# Side-chain swaps in a nanobody against an archaeal dinitrogenase iron-molybdenum cofactor biosynthesis protein

Target sequence: MKKIAFPVNDQKGIDGTISGHFGAAKYFFLVDVDEQSRDVKDQSFIDNPPHSLGGCMMPVRLLAENGANMLVVGGIGMRPLMGFRQAGITVMHNSNPDVTIGALVKDLDKLPIIDQSTCGGH

Starting nanobody, numbered sequentially like the target: EVQLVESGGGVVQPGGSLRLSCAASGSTSRLQTSAWYRQAPGKQRELVALIYGERLTFSADSVKGRFTISRVNAKDTVYLQMNSLRPEDTALYYCYMSFQRSGYRYKYWGQGTLVTVSS

In silico complex, binder last:
């Protein structure tokens, strides 16, 4: 069982798309996925309170507190990326803003892992 | 409809203390996030302190060691204890709360309570 986080600006769930801006997203959508079947076993939203760009470490602590194992983003800065690594949260890249979260879950193993910051990128 | 009511603001001398409180009325939901933000004239609103759930807290570096956020579970009430106040703490202080209702997140802001630190 893996818990995967998706930054979102609406609450459409698996039919929604991820926010292109990790730190500015209004919510994180959390999905519990059976790793073998890729079945969604649970889903929930958590708040991402407004904060300045320099405060990107708050999302790291919030996602860790909620037991996230993975995070899928369009881009991420160096400080939060290092924070997620230290928290044991794998960060993956999605380059297609139109793909639904449901589709991302089904093709999770095809998403590249981010091992270098793309601050300001994407 | 949830309404957030702040209280506890006022005028205080440097080095003094104030305790802000914020109570949610009309709530039938689980409170997830409570926070205090502040906005001084001509400045952007900034996060001061946040409590997630009951235990996970964050504070701005400018207030660490001086301000403490806390929450009362049974009443959907959050407090900000402000000690060793400085003139640069003068601002309008806003309460922020996030609730879960029927699987959705709802975010609310208070109207603000003024804190003035001057001699």
């Amino acid at each position: 069982m893996k818990k995967i986080a998706f930054p979102v600006n609406d609450q459409k769930g698996i039919d929604g798309t991820i926010s292109g801006h990790f730190g500015a997203a209004k919510y994180f959508f959390l999905v519990d996925v059976d790793e073998q079947s890729r079945d969604v076993k649970d889903q929930s939203f958590i708040d991402n309170p407004p904060h300045s760009l320099g405060g990107c470490m708050m999302p790291v602590r919030l996602l860790a507190e909620n037991g996230a194992n993975m995070l899928v983003v369009g881009g991420i800065g160096m400080r939060p990326l290092m924070g997620f690594r230290q928290a044991g949260i794998t960060v993956m890249h999605n380059s297609n803003p139109d793909v639904t979260i449901g589709a991302l879950v089904k093709d999770l193993d095809k998403l590249p892992i981010i091992d270098q910051s793309t601050c300001g990128g994407h | 409809e949830v309404q957030l009511v702040e209280s506890g603001g006022g005028v205080v001398q440097p080095g003094g203390s104030l305790r802000l409180s914020c109570a949610a009325s009309g709530s039938t939901s689980r409170l997830q996030t409570s926070a205090w933000y502040r906005q001084a004239p001509g400045k952007q609103r900034e996060l001061v302190a946040l409590i997630y759930g009951e235990r996970l807290t964050f504070s701005a570096d400018s207030v660490k060691g001086r301000f403490t956020i806390s929450r009362v579970n049974a009443k959907d009430t959050v407090y900000l204890q402000m000690n060793s106040l400085r003139p640069e703490d003068t601002a309008l202080y806003y309460c922020y709360m996030s609730f879960q209702r029927s699987g959705y997140r709802y975010k609310y802001w208070g109207q603000g309570t003024l804190v003035t630190v001057s001699s």

All structures and binding outcomes here were computed, and none was measured experimentally.

## Step 1. F58W and Y96M

In the starting nanobody, the first reference, F58 (CDR2) lay against target M58 and R61, while Y96 (CDR3) hydrogen-bonded to target D47 and touched P49 and P50. The variant underperformed in silico. The nanobody repositioned, W58 met target P49, L53 and M58, and M96 found no lasting partner. Framework Y37 also left target P50, so losing the tyrosine may have loosened that whole patch.

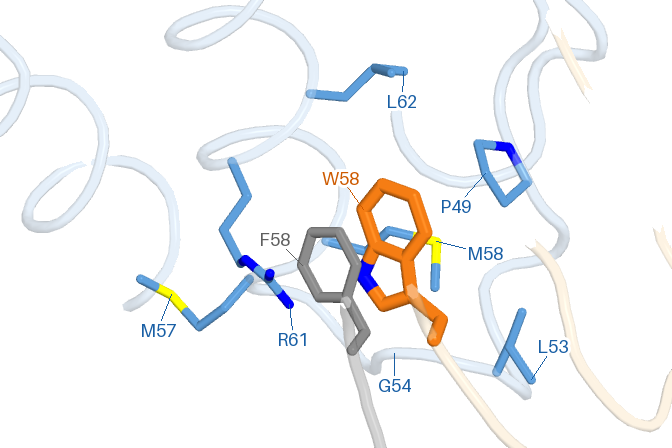
F58W near target P49, L53 and M58, with the old side chain gray, the new one orange and target residues blue. Throughout, dashed lines are the polar contacts of just the one model drawn; only those that persist from model to model count as bonds in the text.

## Step 2. T57Y and R105Y

The backbone of T57 (CDR2) bonded to target R61, and R105 (CDR3) engaged target Q11, Y27, F45 and I46. The pair ranked lower. Y57 kept its bond, but Y105 lost the one to target F45's backbone, and CDR2 contacts with target E65 lapsed, either possibly costly.

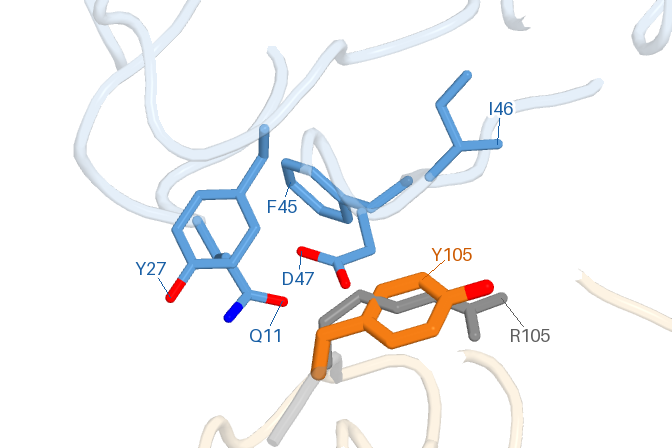
R105Y beside target Q11, Y27 and F45.

## Step 3. Q32R, Y52D and L56D

Q32 (CDR1) bonded to target D47's backbone. In CDR2, Y52 and L56 covered target L62 and E65, with Y52 also bonding to N66. These swaps were predicted to destabilize the complex severely. No reliable placement emerged, plausibly because the aspartates removed nonpolar cover and repelled target E65.

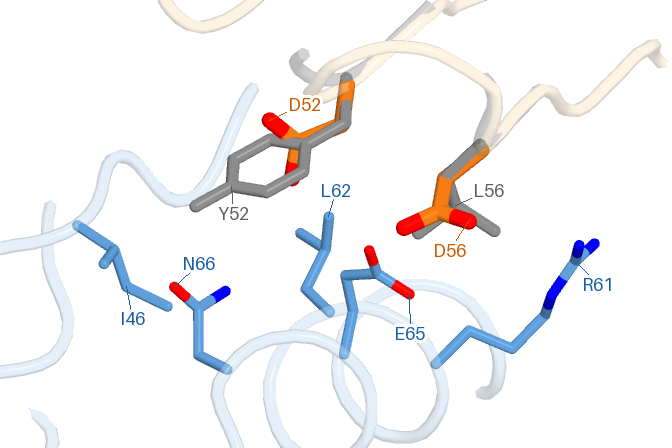
Y52D and L56D overlaid on the earlier pose, near target L62, E65 and N66.

## Step 4. E54P and F58M

E54 (CDR2) had no persistent partner, and F58 rested on target M58 and R61. The variant outperformed in silico and became the reference. The new methionine kept those contacts, and P54 made none. Elsewhere, nanobody T33, K107 and W109 gained contacts with target D47, N48 and P50, respectively. Proline may have stiffened the loop, or flexible methionine eased the fit.

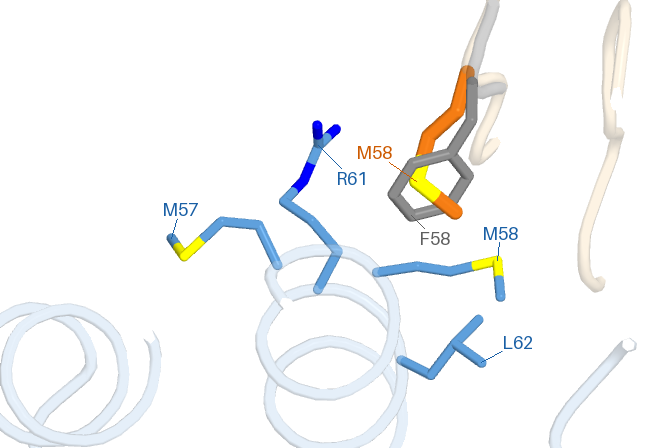
F58M facing target M58, R61 and L62.

## Step 5. L50I, S98D and R105F

L50 (CDR2) touched target P49, S98 (CDR3) bonded to target D47, and R105 engaged target Q11, Y27, F45 and D47. The result was a much poorer predicted binder. Its docking was uncertain, and charge repulsion between D98 and target D47 was one likely cause.

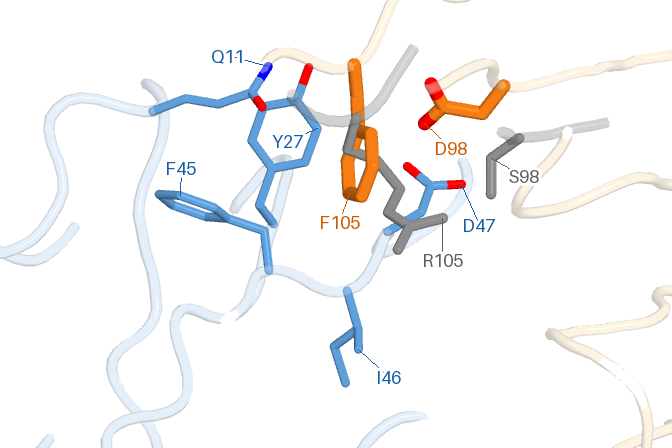
R105F and S98D near target Y27, F45 and D47.

## Step 6. Y52R and Y96F

Nanobody Y52 and Y96 hydrogen-bonded to target N66 and D47, respectively. Replacing both ranked far lower. The model could not place the nanobody reliably. Phenylalanine lacks the hydroxyl needed for target D47, and arginine may have fitted poorly against L62.

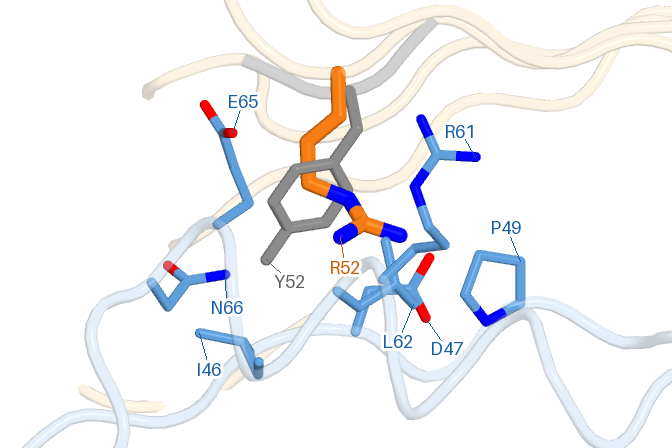
Y52R overlaid on the earlier pose, near target L62, E65 and N66.

## Step 7. S98G, Y104F and K107D

In CDR3, S98 bonded to target D47, Y104 touched target Q11, and K107 formed a salt bridge with D47 while contacting target K26, Y27 and N48. The swaps were expected to hurt greatly. The nanobody moved: D107 paired with target K26, F104 added target F45, and G98 lost contact. The new salt bridge apparently could not offset weaker anchoring around target D47 and P50.

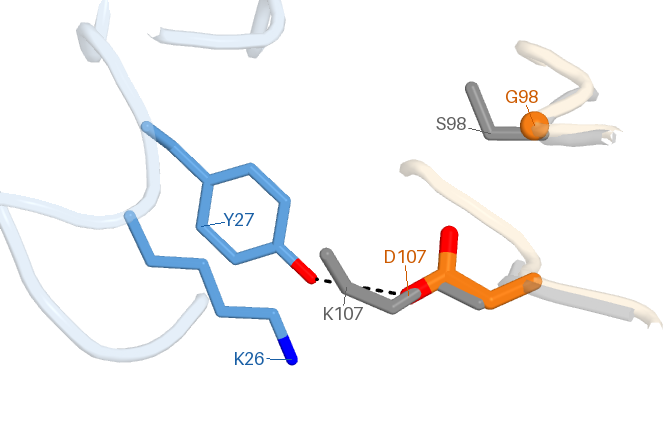
K107D and S98G with target K26 and Y27, the old binder overlaid on the new pose.

## Step 8. Q32E, L50K and S98T

Nanobody Q32 and S98 both bonded to target D47, and L50 lay against target P49. This variant underperformed badly in silico. No dependable arrangement was found, perhaps because it put an acid near target D47 and a charge against nonpolar P49.

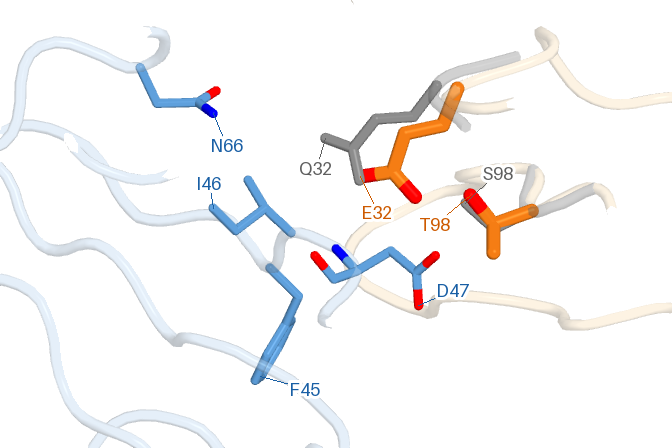
Q32E and S98T overlaid on the earlier pose, near target I46 and D47.

## Step 9. L50F and L56K

Nanobody L50 touched target P49, while L56 nestled among target R61, L62 and E65. Predicted binding became much poorer. The complex was left unresolved, suggesting that at least one site preferred leucine's shape, even though lysine might have paired with target E65.

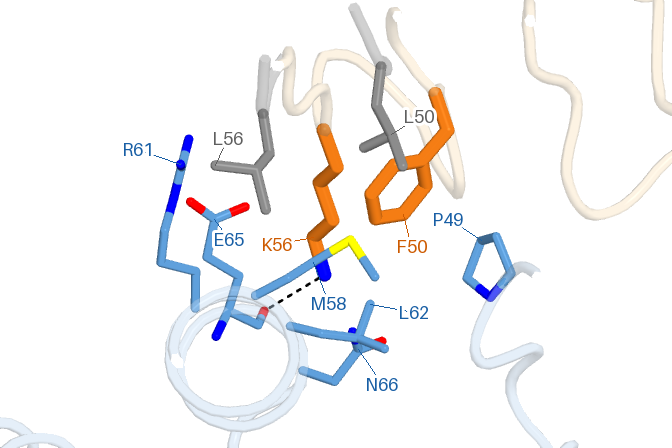
L56K and L50F near target P49, L62 and E65.

## Step 10. Y52H, R105V and K107P

Nanobody Y52 contacted target L62, E65 and N66, R105 lay along target Q11, Y27, F45 and D47, and K107 held its salt bridge to D47. The swaps were predicted to stabilize the complex greatly, and the variant became the reference.

H52 kept the bond to target N66 and touched I46 and L62. V105 retained the backbone bond to target Q11 and fitted against Y27, F45 and D47, while P107 had no lasting contact. Nanobody Q32 and Q100 gained bonds to target F45's backbone, and R55 to target E65. Smaller side chains may have allowed closer seating, though no swap could be credited alone.

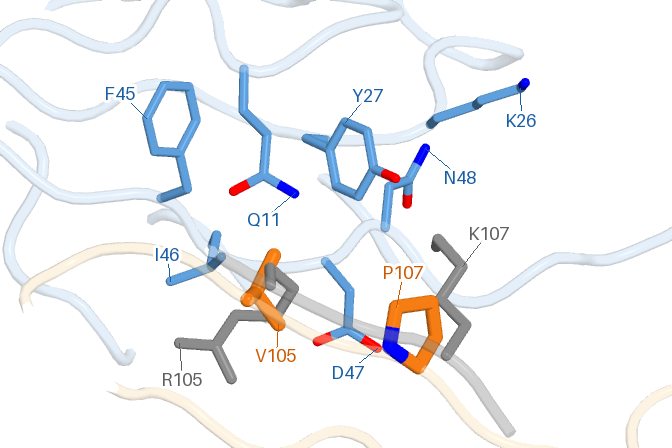
R105V and K107P near target K26, Y27, F45 and D47.

## Step 11. Y96G, G103K and Y104K

In CDR3, Y96 engaged target D47, P49 and P50, G103 paired backbones with target F45, and Y104 touched target Q11 and F45. The variant ranked lower. Both lysines preserved the old contacts, and K103 added a salt bridge to target D42. G96 touched nothing consistently, which probably outweighed that gain.

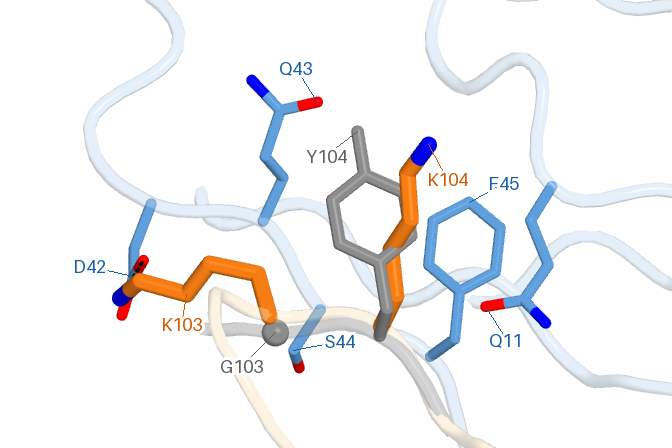
G103K and Y104K near target Q11, D42 and F45.

## Step 12. M58H, Y96V and Y104F

Nanobody M58 rested on target M58 and R61, Y96 bonded to target D47, and Y104 touched target Q11 and F45. The combination was expected to hurt severely. It yielded no trustworthy placement, and the loss of Y96 was again a suspect.

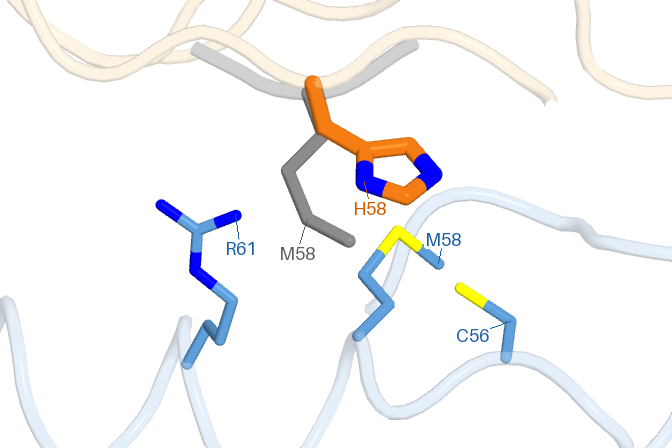
M58H overlaid on the earlier pose, near target M58 and R61.

## Step 13. P54N, S98N and V105N

Nanobody P54 grazed target E65, S98 bonded to target D47, and V105 sat against target Y27, F45 and D47. A far poorer predicted binder resulted. N54 made no lasting contact, N98 kept its bond, and N105 added bonds to the target backbone. However, nanobody T33 and R55 lost theirs to target D47 and E65, hinting at disturbed seating.

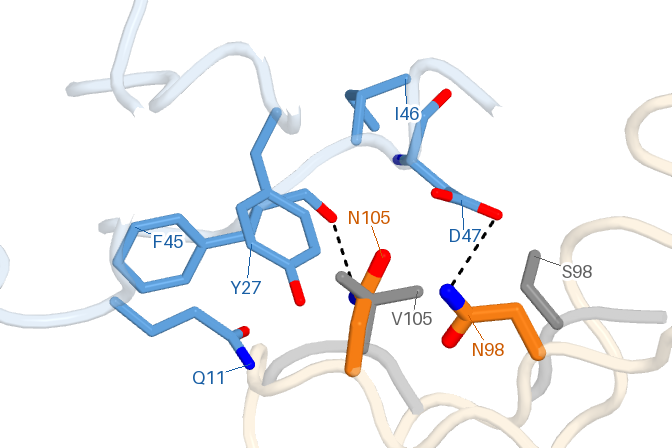
V105N and S98N beside target Y27, F45 and D47.

## Step 14. T57N, G103S and V105Y

Nanobody T57 brushed target R61, while G103 and V105 both met target F45. The trio ranked far lower. Docking was unreliable, possibly because the larger CDR3 residues crowded the target's strand.

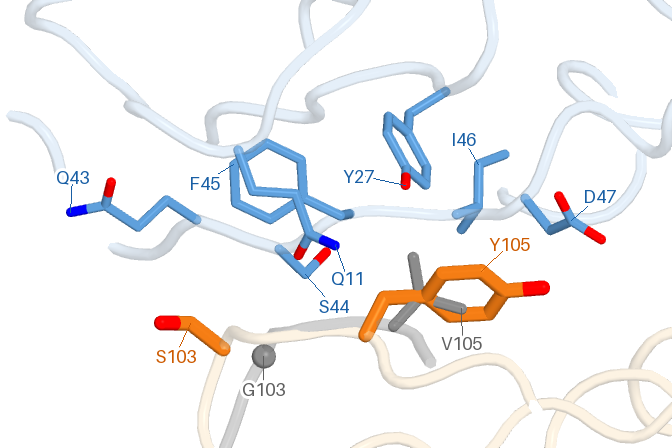
V105Y and G103S near target Q11, Y27 and F45.

## Step 15. S98Q and V105P

Nanobody S98 bonded to target D47, and V105's backbone to target Q11. In silico, the pair underperformed markedly. Both bonds vanished, as did those from nanobody Q32 and T33. Glutamine was probably too long, and proline has no backbone NH to donate.

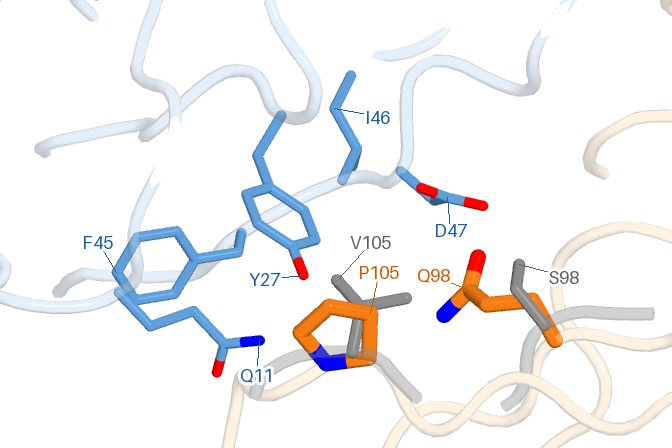
V105P and S98Q beside target Q11, F45 and D47.

## Step 16. L56N, Y96T and V105I

Nanobody L56 covered target R61, L62 and E65, Y96 engaged target D47, P49 and P50, and V105 touched target Y27, F45 and D47. The swaps were predicted to be strongly destabilizing. No convincing complex emerged, probably because N56 and T96 offered much less nonpolar surface.

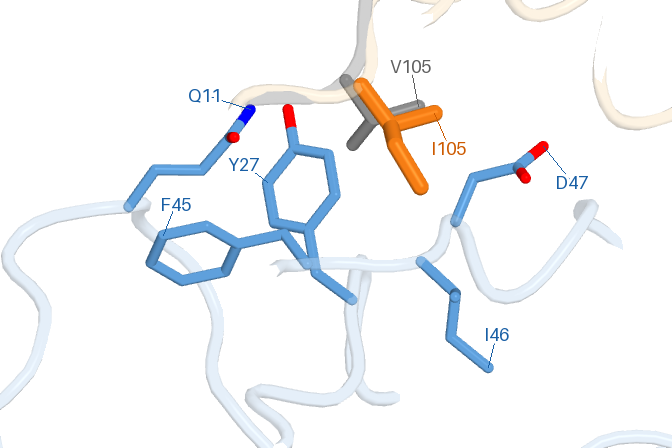
V105I overlaid on the earlier pose, near target Y27, F45 and D47.

## Step 17. M58F and V105S

Nanobody M58 touched target M58 and R61, and V105 touched target Y27, F45 and D47. The variant ranked about level, and the reference stayed. F58 touched only target M58, while S105 kept the bond to target Q11 and added one to D47's backbone. Both swaps may have been tolerated, or their effects cancelled.

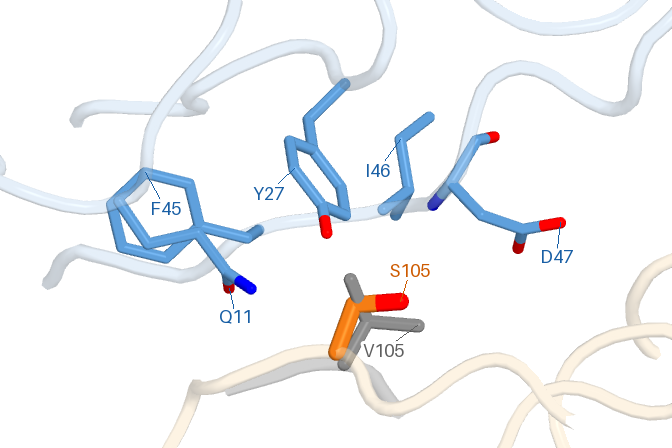
V105S beside target Q11, Y27, F45 and D47.

## Step 18. G103A, Y104I and V105I

Nanobody G103 paired backbones with target F45, which Y104 and V105 also touched. This was a poorer predicted binder. I105 preserved valine's contacts, but I104 left target F45, and both A103 and nanobody Q100 lost their bonds to it. Weaker pairing along that strand was the likely cost.

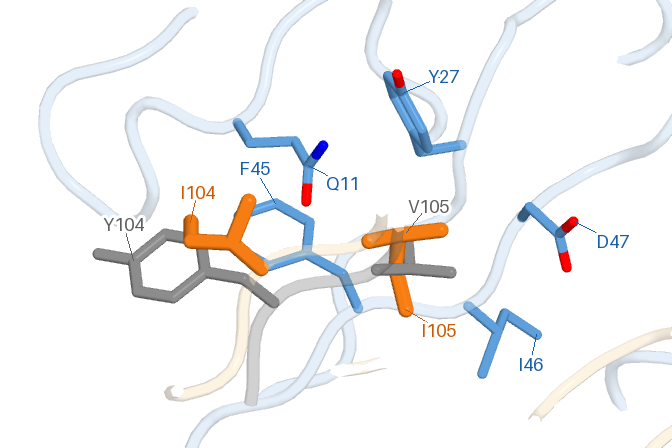
V105I and Y104I near target Q11, Y27 and F45.

## What the target wants from a binder

The best design came from step 10 and carried Y52H, E54P, F58M, R105V and K107P. It ranked far above the start, with a confidently modelled interface.

Final sequence: EVQLVESGGGVVQPGGSLRLSCAASGSTSRLQTSAWYRQAPGKQRELVALIHGPRLTMSADSVKGRFTISRVNAKDTVYLQMNSLRPEDTALYYCYMSFQRSGYVYPYWGQGTLVTVSS

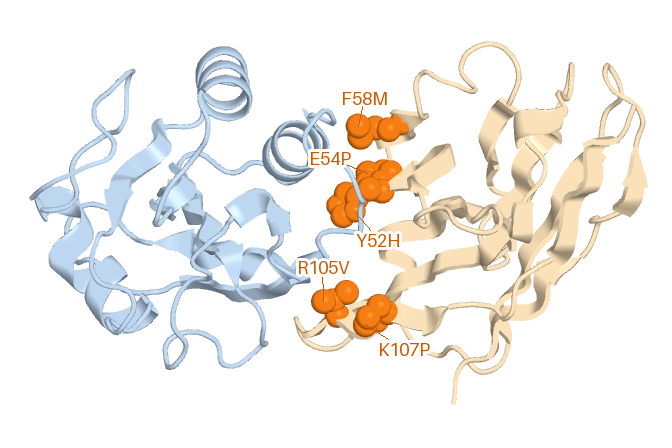
The final complex, with the target pale blue, the binder pale orange and side chains that differ from the start as orange spheres.

Because swaps always came in groups, individual preferences remain inferences. Around target D47, P49 and P50, the predictions favored neutral hydrogen-bond donors and snug nonpolar contact from nanobody Q32, T33, Y37, L50, Y96 and S98. Every variant replacing Q32, L50, Y96 or S98 ranked lower.

Along target Q11, Y27 and F45, they favored backbone hydrogen bonds from CDR3, with G103, Y104 and a compact valine or serine at 105. On the target helix bearing M58, R61, L62, E65 and N66, they favored nanobody H52, L56 and methionine or phenylalanine at 58.

The predictions argued against acids facing target D47 or E65, charged replacements for the leucines, and proline at nanobody position 105. They gave little reason to trade close fit for salt bridges: variants adding one to target K26 or D42 ranked lower, while the best design gave up the one to D47.